# Editing a nanobody against a Chryseobacterium viscerum ester cyclase

The target, an ester cyclase or possibly one domain of it: MMRRGFPHIEWSNEEMITENDKVAVRFTMKGTHKGTFFGVPATGKPIAVSAMNFYRFYENKIIEEVGQPDLLGLLTQIGAVPAI

The starting nanobody: QVQLVESGGGLVQAGGSLRLSCAASRRIPNLLAVAWFRQAPGKEREFVAKILWFNGSTTYGDSVKGRFTISRDKGKNTVYLQMDSLKPEDTAVYYCAALEISPGLLYREEYDYWGQGTQVTVSS

Modelled complex:
Amino acid sequence: MMRRGFPHIEWSNEEMITENDKVAVRFTMKGTHKGTFFGVPATGKPIAVSAMNFYRFYENKIIEEVGQPDLLGLLTQIGAVPAI
Amino acid sequence: QVQLVESGGGLVQAGGSLRLSCAASRRIPNLLAVAWFRQAPGKEREFVAKILWFNGSTTYGDSVKGRFTISRDKGKNTVYLQMDSLKPEDTAVYYCAALEISPGLLYREEYDYWGQGTQVTVSS
Repeated sequence: MMRRGFPHIEWSNEEMITENDKVAVRFTMKGTHKGTFFGVPATGKPIAVSAMNFYRFYENKIIEEVGQPDLLGLLTQIGAVPAI
Repeated sequence: QVQLVESGGGLVQAGGSLRLSCAASRRIPNLLAVAWFRQAPGKEREFVAKILWFNGSTTYGDSVKGRFTISRDKGKNTVYLQMDSLKPEDTAVYYCAALEISPGLLYREEYDYWGQGTQVTVSS
């Protein structure tokens, strides 16, 4: 999904917290808007937005991954919504 | 760029022991796991052992359980593979691999960093 609008998107891990079988990570996603994303044609604008992922392990295997990117921040940075 | 460097390989007689080391050229941020794999000529790469960095939990391949021990030294950013009771079937190139936690990890099939490998040869 993200790669269609941002084919060279990169991640930089900012913080990791662990407890038992769970890991939470806050990271930054960076890329350039080079394809249609949520109906917005490529703008060529750069983005840098936060995201948070939660991972759960069972018997040393990852069994769950859920993420929450800052989509509002992303859409703001490409000009699809007004700045706050 | 991070590079993993294996050491400690060599020639050993059956029943003997070797200790492999895996060191990173630079610190790996948000390291999740380090694993050992091996590949004998003409065979597929085989999982040997894994250690999860955040809690030290270990997993072993069936063919090496009870004979091999993976461990870590967090202060040295180094992982070890102690190989005891070696058999000729353990002859292979042993690779160290490291995995960072990242988005899409649930669907990942490959480790992020790989070493060049170290040869272990077990003679009869």

The site lay mostly on target strands. The binder's CDR3 made backbone hydrogen bonds to target Asn13, Tyr55 and Glu65, CDR2 gathered around the target's loop residue Asn60, and CDR1 touched target Asn13 and Phe57. Numbering is sequential along each chain.

All structures and binding effects here came from calculation rather than experiment. Each candidate was compared with the parent sequence, the best design up to that point.

## I101K and G104A

With I101K and G104A, predicted affinity was much lower, and no reliable pose emerged. Binder Ile101 had rested against target Val23, Val25 and Tyr55, probably a poor home for a charge, though the alanine's share was unknown.

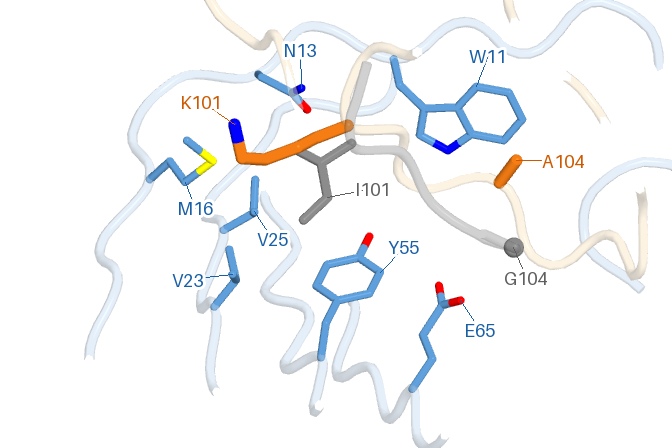
I101K and G104A overlaid on the parent pose near target Val23, Val25, Tyr55 and Glu65, with old side chains gray, new ones orange and target residues blue. Each close-up shows one of several predicted models, with close polar atoms joined by dashes; the text follows the consensus of the predictions, so the two can differ.

## G104I and L106R

G104I with L106R was expected to hurt badly. Binder Gly104 and Leu106 had bonded through their backbones to target Glu65, with the leucine against target Ile62 and Ile63. Arginine may have suited those nonpolar neighbours poorly, but the uncertain pose left the cause open.

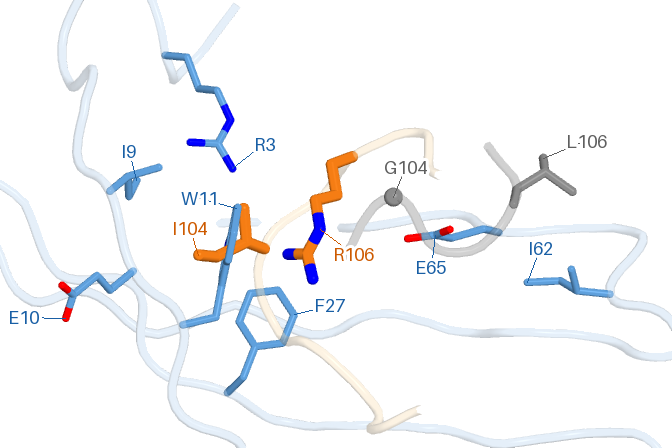
G104I and L106R overlaid on the parent pose near target Trp11, Ile62 and Glu65.

## K50H and L105N

The K50H, L105N candidate was expected to be a far weaker binder, and could not be placed reliably. Histidine may have fallen short of the target Asn60 backbone that binder Lys50 had bonded to, while asparagine offered target Tyr55 and Ile62 less nonpolar surface than leucine.

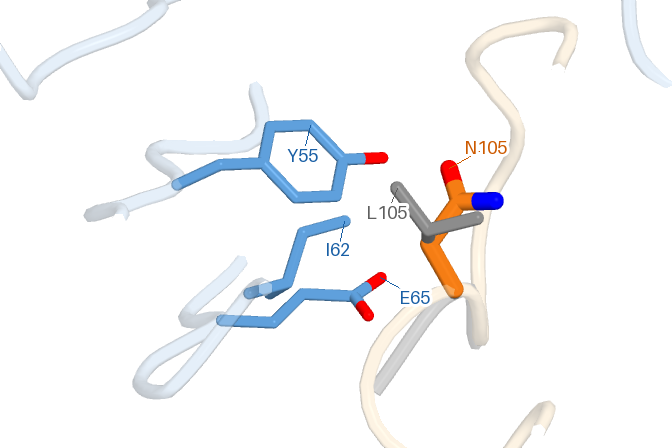
L105N beside target Tyr55, Ile62 and Glu65.

## N55S and G104R

Predicted affinity fell sharply with N55S and G104R, leaving no dependable pose. Binder Asn55 had only grazed target Asn20, so suspicion fell on the long, charged arginine, placed where the binder backbone had met target Glu65.

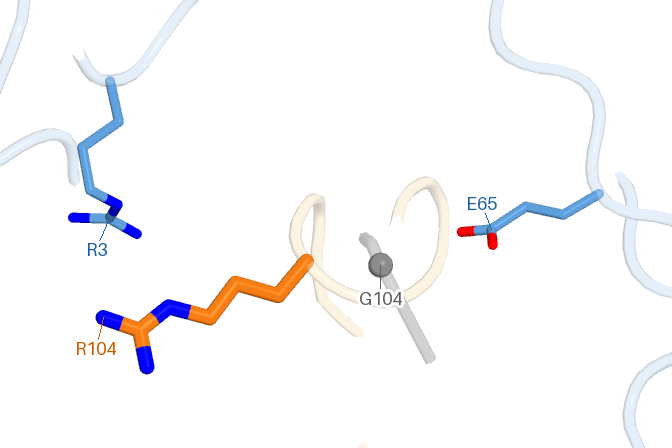
G104R near target Arg3 and Glu65.

## L52V and S57A

L52V plus S57A was expected to hurt. Binder Leu52 had leaned on target Asn60, and binder Ser57 had hydrogen-bonded to it. Shortening one and removing the other's hydroxyl plausibly loosened that hold, although the new pose was uncertain.

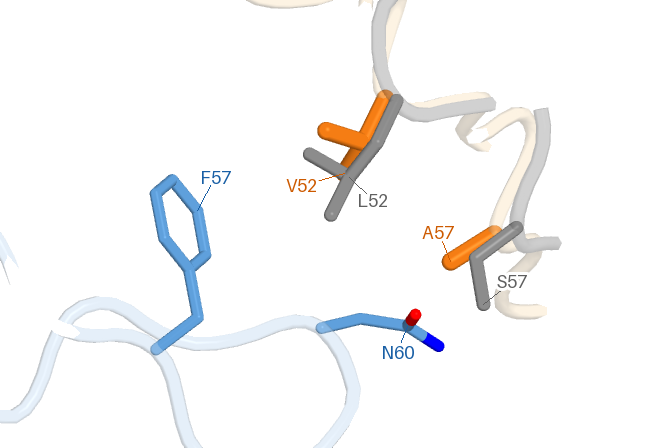
L52V and S57A beside target Phe57 and Asn60.

## L32I

L32I was expected to give a stronger binder and became the parent sequence. Isoleucine kept the contact with target Phe57 and added Val23, suggesting that its branching fitted this nonpolar patch better. Binder Asn55 gained a hydrogen bond to the target Asn20 backbone, while binder Thr58 lost its bond to target Asn60.

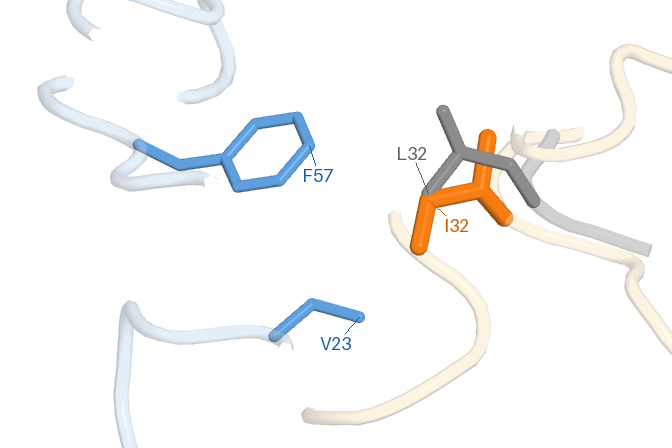
L32I beside target Val23 and Phe57.

## S57I and L105G

Together, S57I and L105G gave much lower predicted affinity and no trustworthy pose. The binder gave up a hydroxyl suited to target Asn60 and the leucine that had covered target Tyr55 and Ile62. Either loss could have mattered.

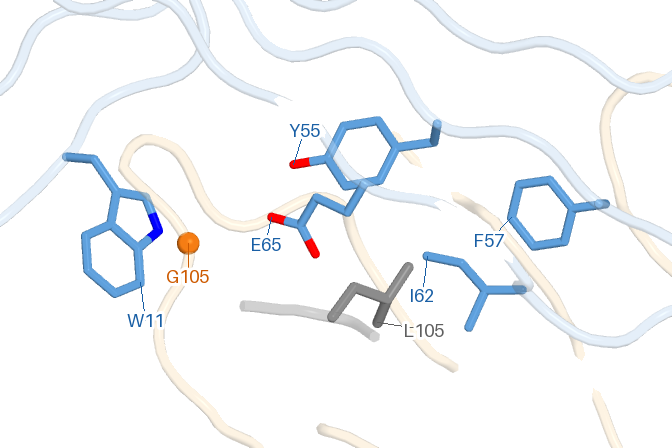
L105G overlaid on the parent pose near target Tyr55, Ile62 and Glu65.

## L106W

The L106W candidate was expected to be a weaker binder. Tryptophan kept the backbone bond to target Glu65 and still met Ile62 and Ile63, but packed against Glu64 instead of Glu65. The broad ring probably fitted this strand less well than a compact aliphatic group.

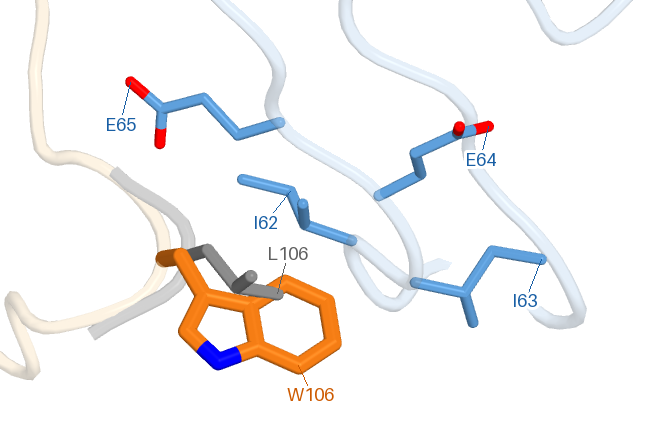
L106W along target Ile62, Ile63, Glu64 and Glu65.

## L52Q and I101F

L52Q and I101F were expected to hurt severely, and the pose became unreliable. Glutamine put a polar group where leucine had touched target Phe57 and Asn60. Phenylalanine was nonpolar like isoleucine, but perhaps too bulky among target Val23, Val25 and Tyr55.

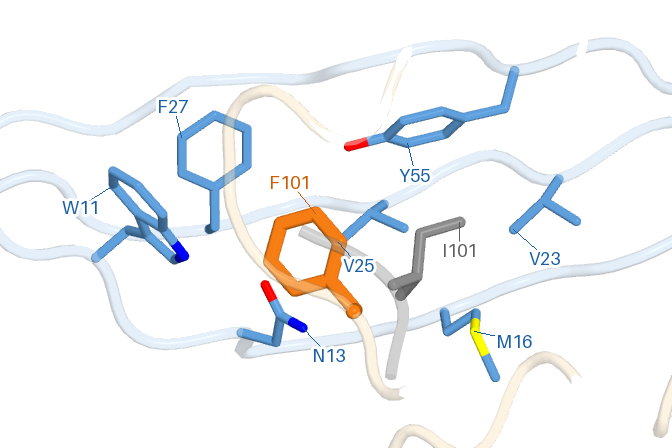
I101F overlaid on the parent pose near target Val23, Val25 and Tyr55.

## S102R and L106I

Predicted affinity was higher with S102R and L106I, and both were carried forward. Binder Arg102 kept the backbone bond to target Tyr55 and reached Trp11. Binder Ile106 stayed bonded to target Glu65, trading Ile63 for Glu64. Some packing was lost, including binder Ile32 on target Val23 and binder Leu105 on target Tyr55, and neither edit could be credited alone.

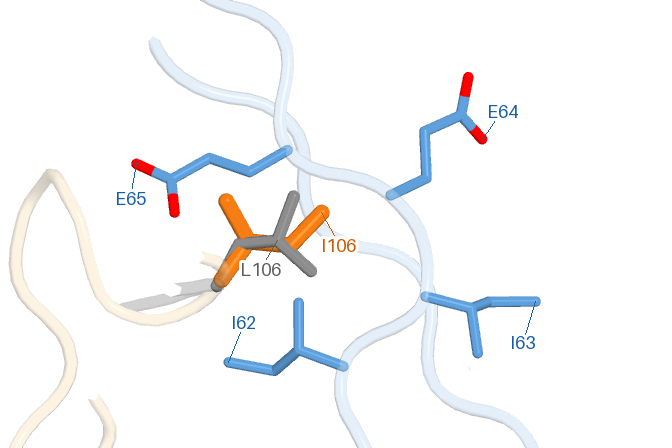
L106I along target Ile62, Ile63, Glu64 and Glu65.

## N30F and R102T

The candidate with N30F and R102T was expected to be a stronger binder and took over as the parent sequence. Binder Phe30 gave up asparagine's hydrogen bond to target Asn13 but lay along the strand from Asn13 to Met16. That broader coverage may have outweighed binder Thr102 losing target Trp11, especially as its backbone bond to target Tyr55 survived.

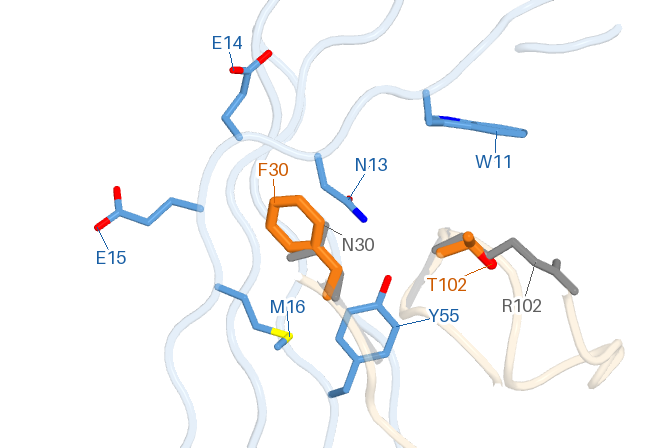
N30F and R102T with target Trp11, Asn13 through Met16, and Tyr55.

## I32R and I51L

I32R with I51L lowered predicted affinity. Binder Arg32 still met target Phe57, and binder Leu51 lost a marginal touch on target Asn60. Binder Ile101 came away from target Val25 and Tyr55, hinting that the edits disturbed nearby nonpolar packing.

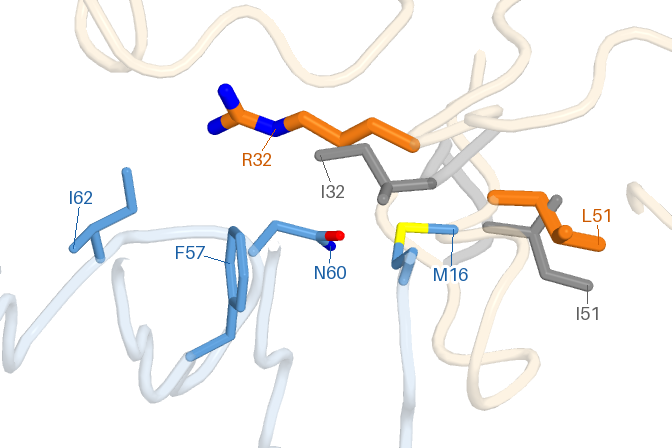
I32R and I51L near target Phe57, Asn60 and Ile62.

## F30G and T102P

F30G and T102P were expected to make a far weaker binder, for which no convincing pose was found. Glycine removed the ring covering target Asn13 to Met16. Proline, rigid and lacking an amide hydrogen, may have disrupted the backbone pairing with target Tyr55.

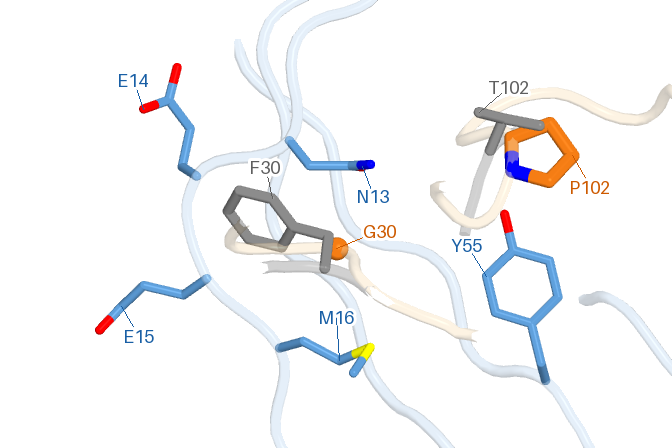
F30G and T102P near target Asn13 through Met16 and Tyr55.

## F30Y and L52F

For F30Y with L52F, predicted affinity was much lower. Binder Tyr30 kept its packing and added hydrogen bonds to the backbone of target Asn13 and Glu14. Binder Phe52 still met target Phe57 and Asn60, but binder Ser57 lost its bonds to Asn60. The larger ring at 52 may have crowded that loop.

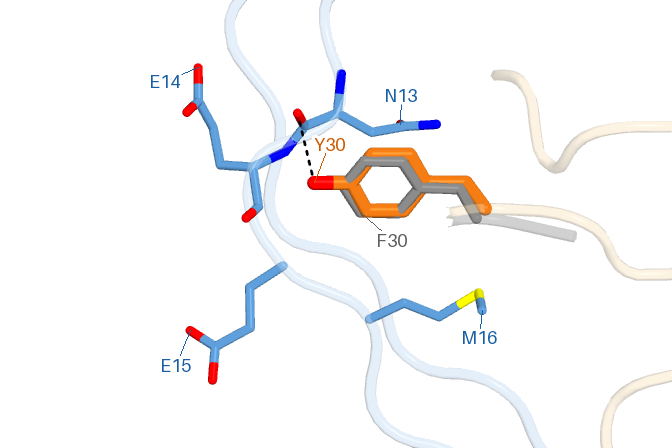
F30Y along target Asn13 through Met16.

## F30H and P103K

F30H combined with P103K was expected to hurt greatly, and yielded no credible pose. Histidine put a smaller, more polar ring on target Asn13 to Met16. Lysine replaced the proline that had sat against target Trp11 and Phe27, probably costing both nonpolar contact and loop rigidity.

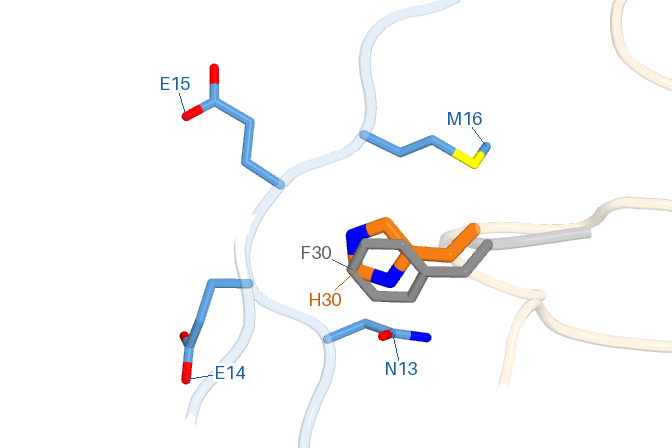
F30H along target Asn13 through Met16.

## F54Y and N55D

Predicted affinity dropped steeply with F54Y and N55D. Binder Tyr54 stayed on target Thr18, Val23 and Phe57 but left Asp21. Binder Asp55 lost asparagine's hydrogen bond to the target Asn20 backbone, plausibly because a carboxylate cannot donate one. Its charge may also have been unwelcome near target Asp21.

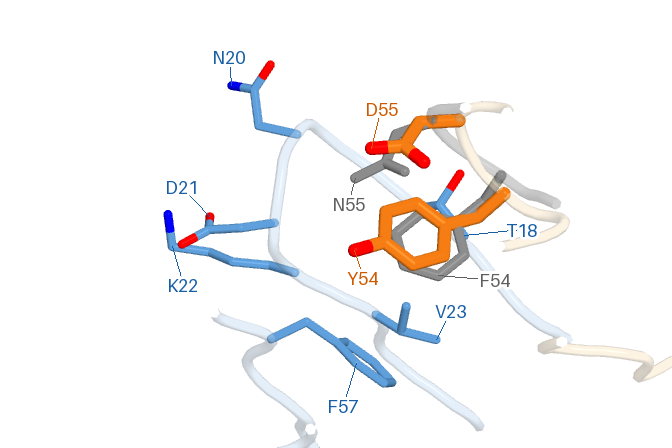
F54Y and N55D near target Thr18, Asn20, Asp21, Val23 and Phe57.

## L31Y and I101D

The L31Y, I101D candidate was expected to be a much weaker binder, and its placement was unresolved. Binder Leu31 had only brushed target Met16. The likelier cause was aspartate's charge amid target Met16, Val23, Val25 and Tyr55, where isoleucine had sat.

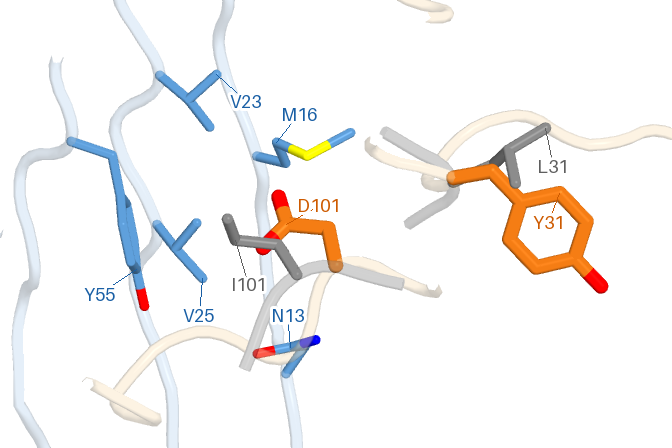
L31Y and I101D overlaid on the parent pose near target Met16, Val23, Val25 and Tyr55.

## T102R and G104L

T102R and G104L were expected to help, and both were kept. Binder Arg102 held the backbone bond to target Tyr55, while binder Leu104 kept its bond to target Glu65 and added packing on Trp11, a plausible source of the gain. Glycine was therefore dispensable at 104, and the earlier losses may have reflected side-chain shape, charge or the accompanying edits.

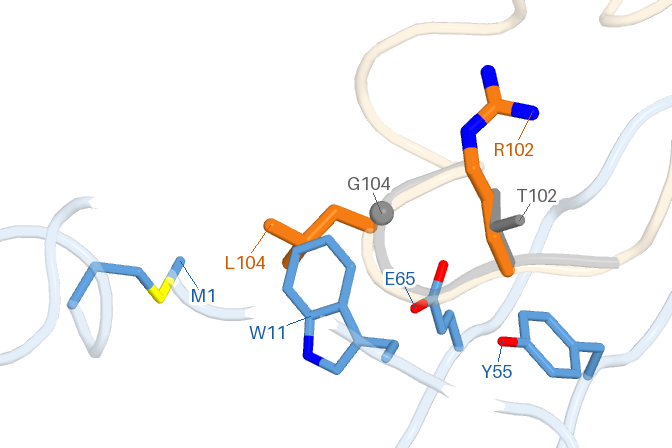
T102R and G104L near target Trp11, Tyr55 and Glu65.

## What this target wants from a binder

That last candidate was the best overall, with a confidently modelled interface and far higher predicted affinity than the start. It carried N30F, L32I, S102R, G104L and L106I: QVQLVESGGGLVQAGGSLRLSCAASRRIPFLIAVAWFRQAPGKEREFVAKILWFNGSTTYGDSVKGRFTISRDKGKNTVYLQMDSLKPEDTAVYYCAALEIRPLLIYREEYDYWGQGTQVTVSS

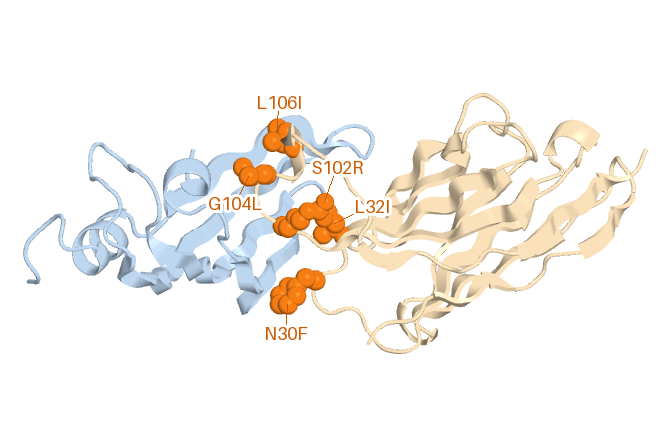
The final complex, with the target pale blue, the binder pale orange and side chains that differ from the start as orange spheres.

The predictions favored a CDR3 whose backbone bonded to target Asn13, Tyr55 and Glu65, supported by nonpolar side chains: binder Ile101 on the target's Met16, Val23, Val25 and Tyr55; binder Pro103 and Leu104 on target Trp11; and binder Leu105 and Ile106 on target Ile62. Binder position 102 accepted serine, threonine or arginine.

In CDR1, they favored phenylalanine at 30 along target Asn13 to Met16, and isoleucine at 32 against target Phe57. In CDR2, they favored Leu52 and Phe54 on target Phe57, with hydrogen bonds from binder Lys50 and Ser57 to target Asn60 and from binder Asn55 to target Asn20.

They disfavored charge at binder 101 or 103, large rings at 52, 101 or 106, proline at 102, and small or polar residues at 105. Only L32I and L106W were tested alone, so the other preferences remained inferences from paired edits and contacts.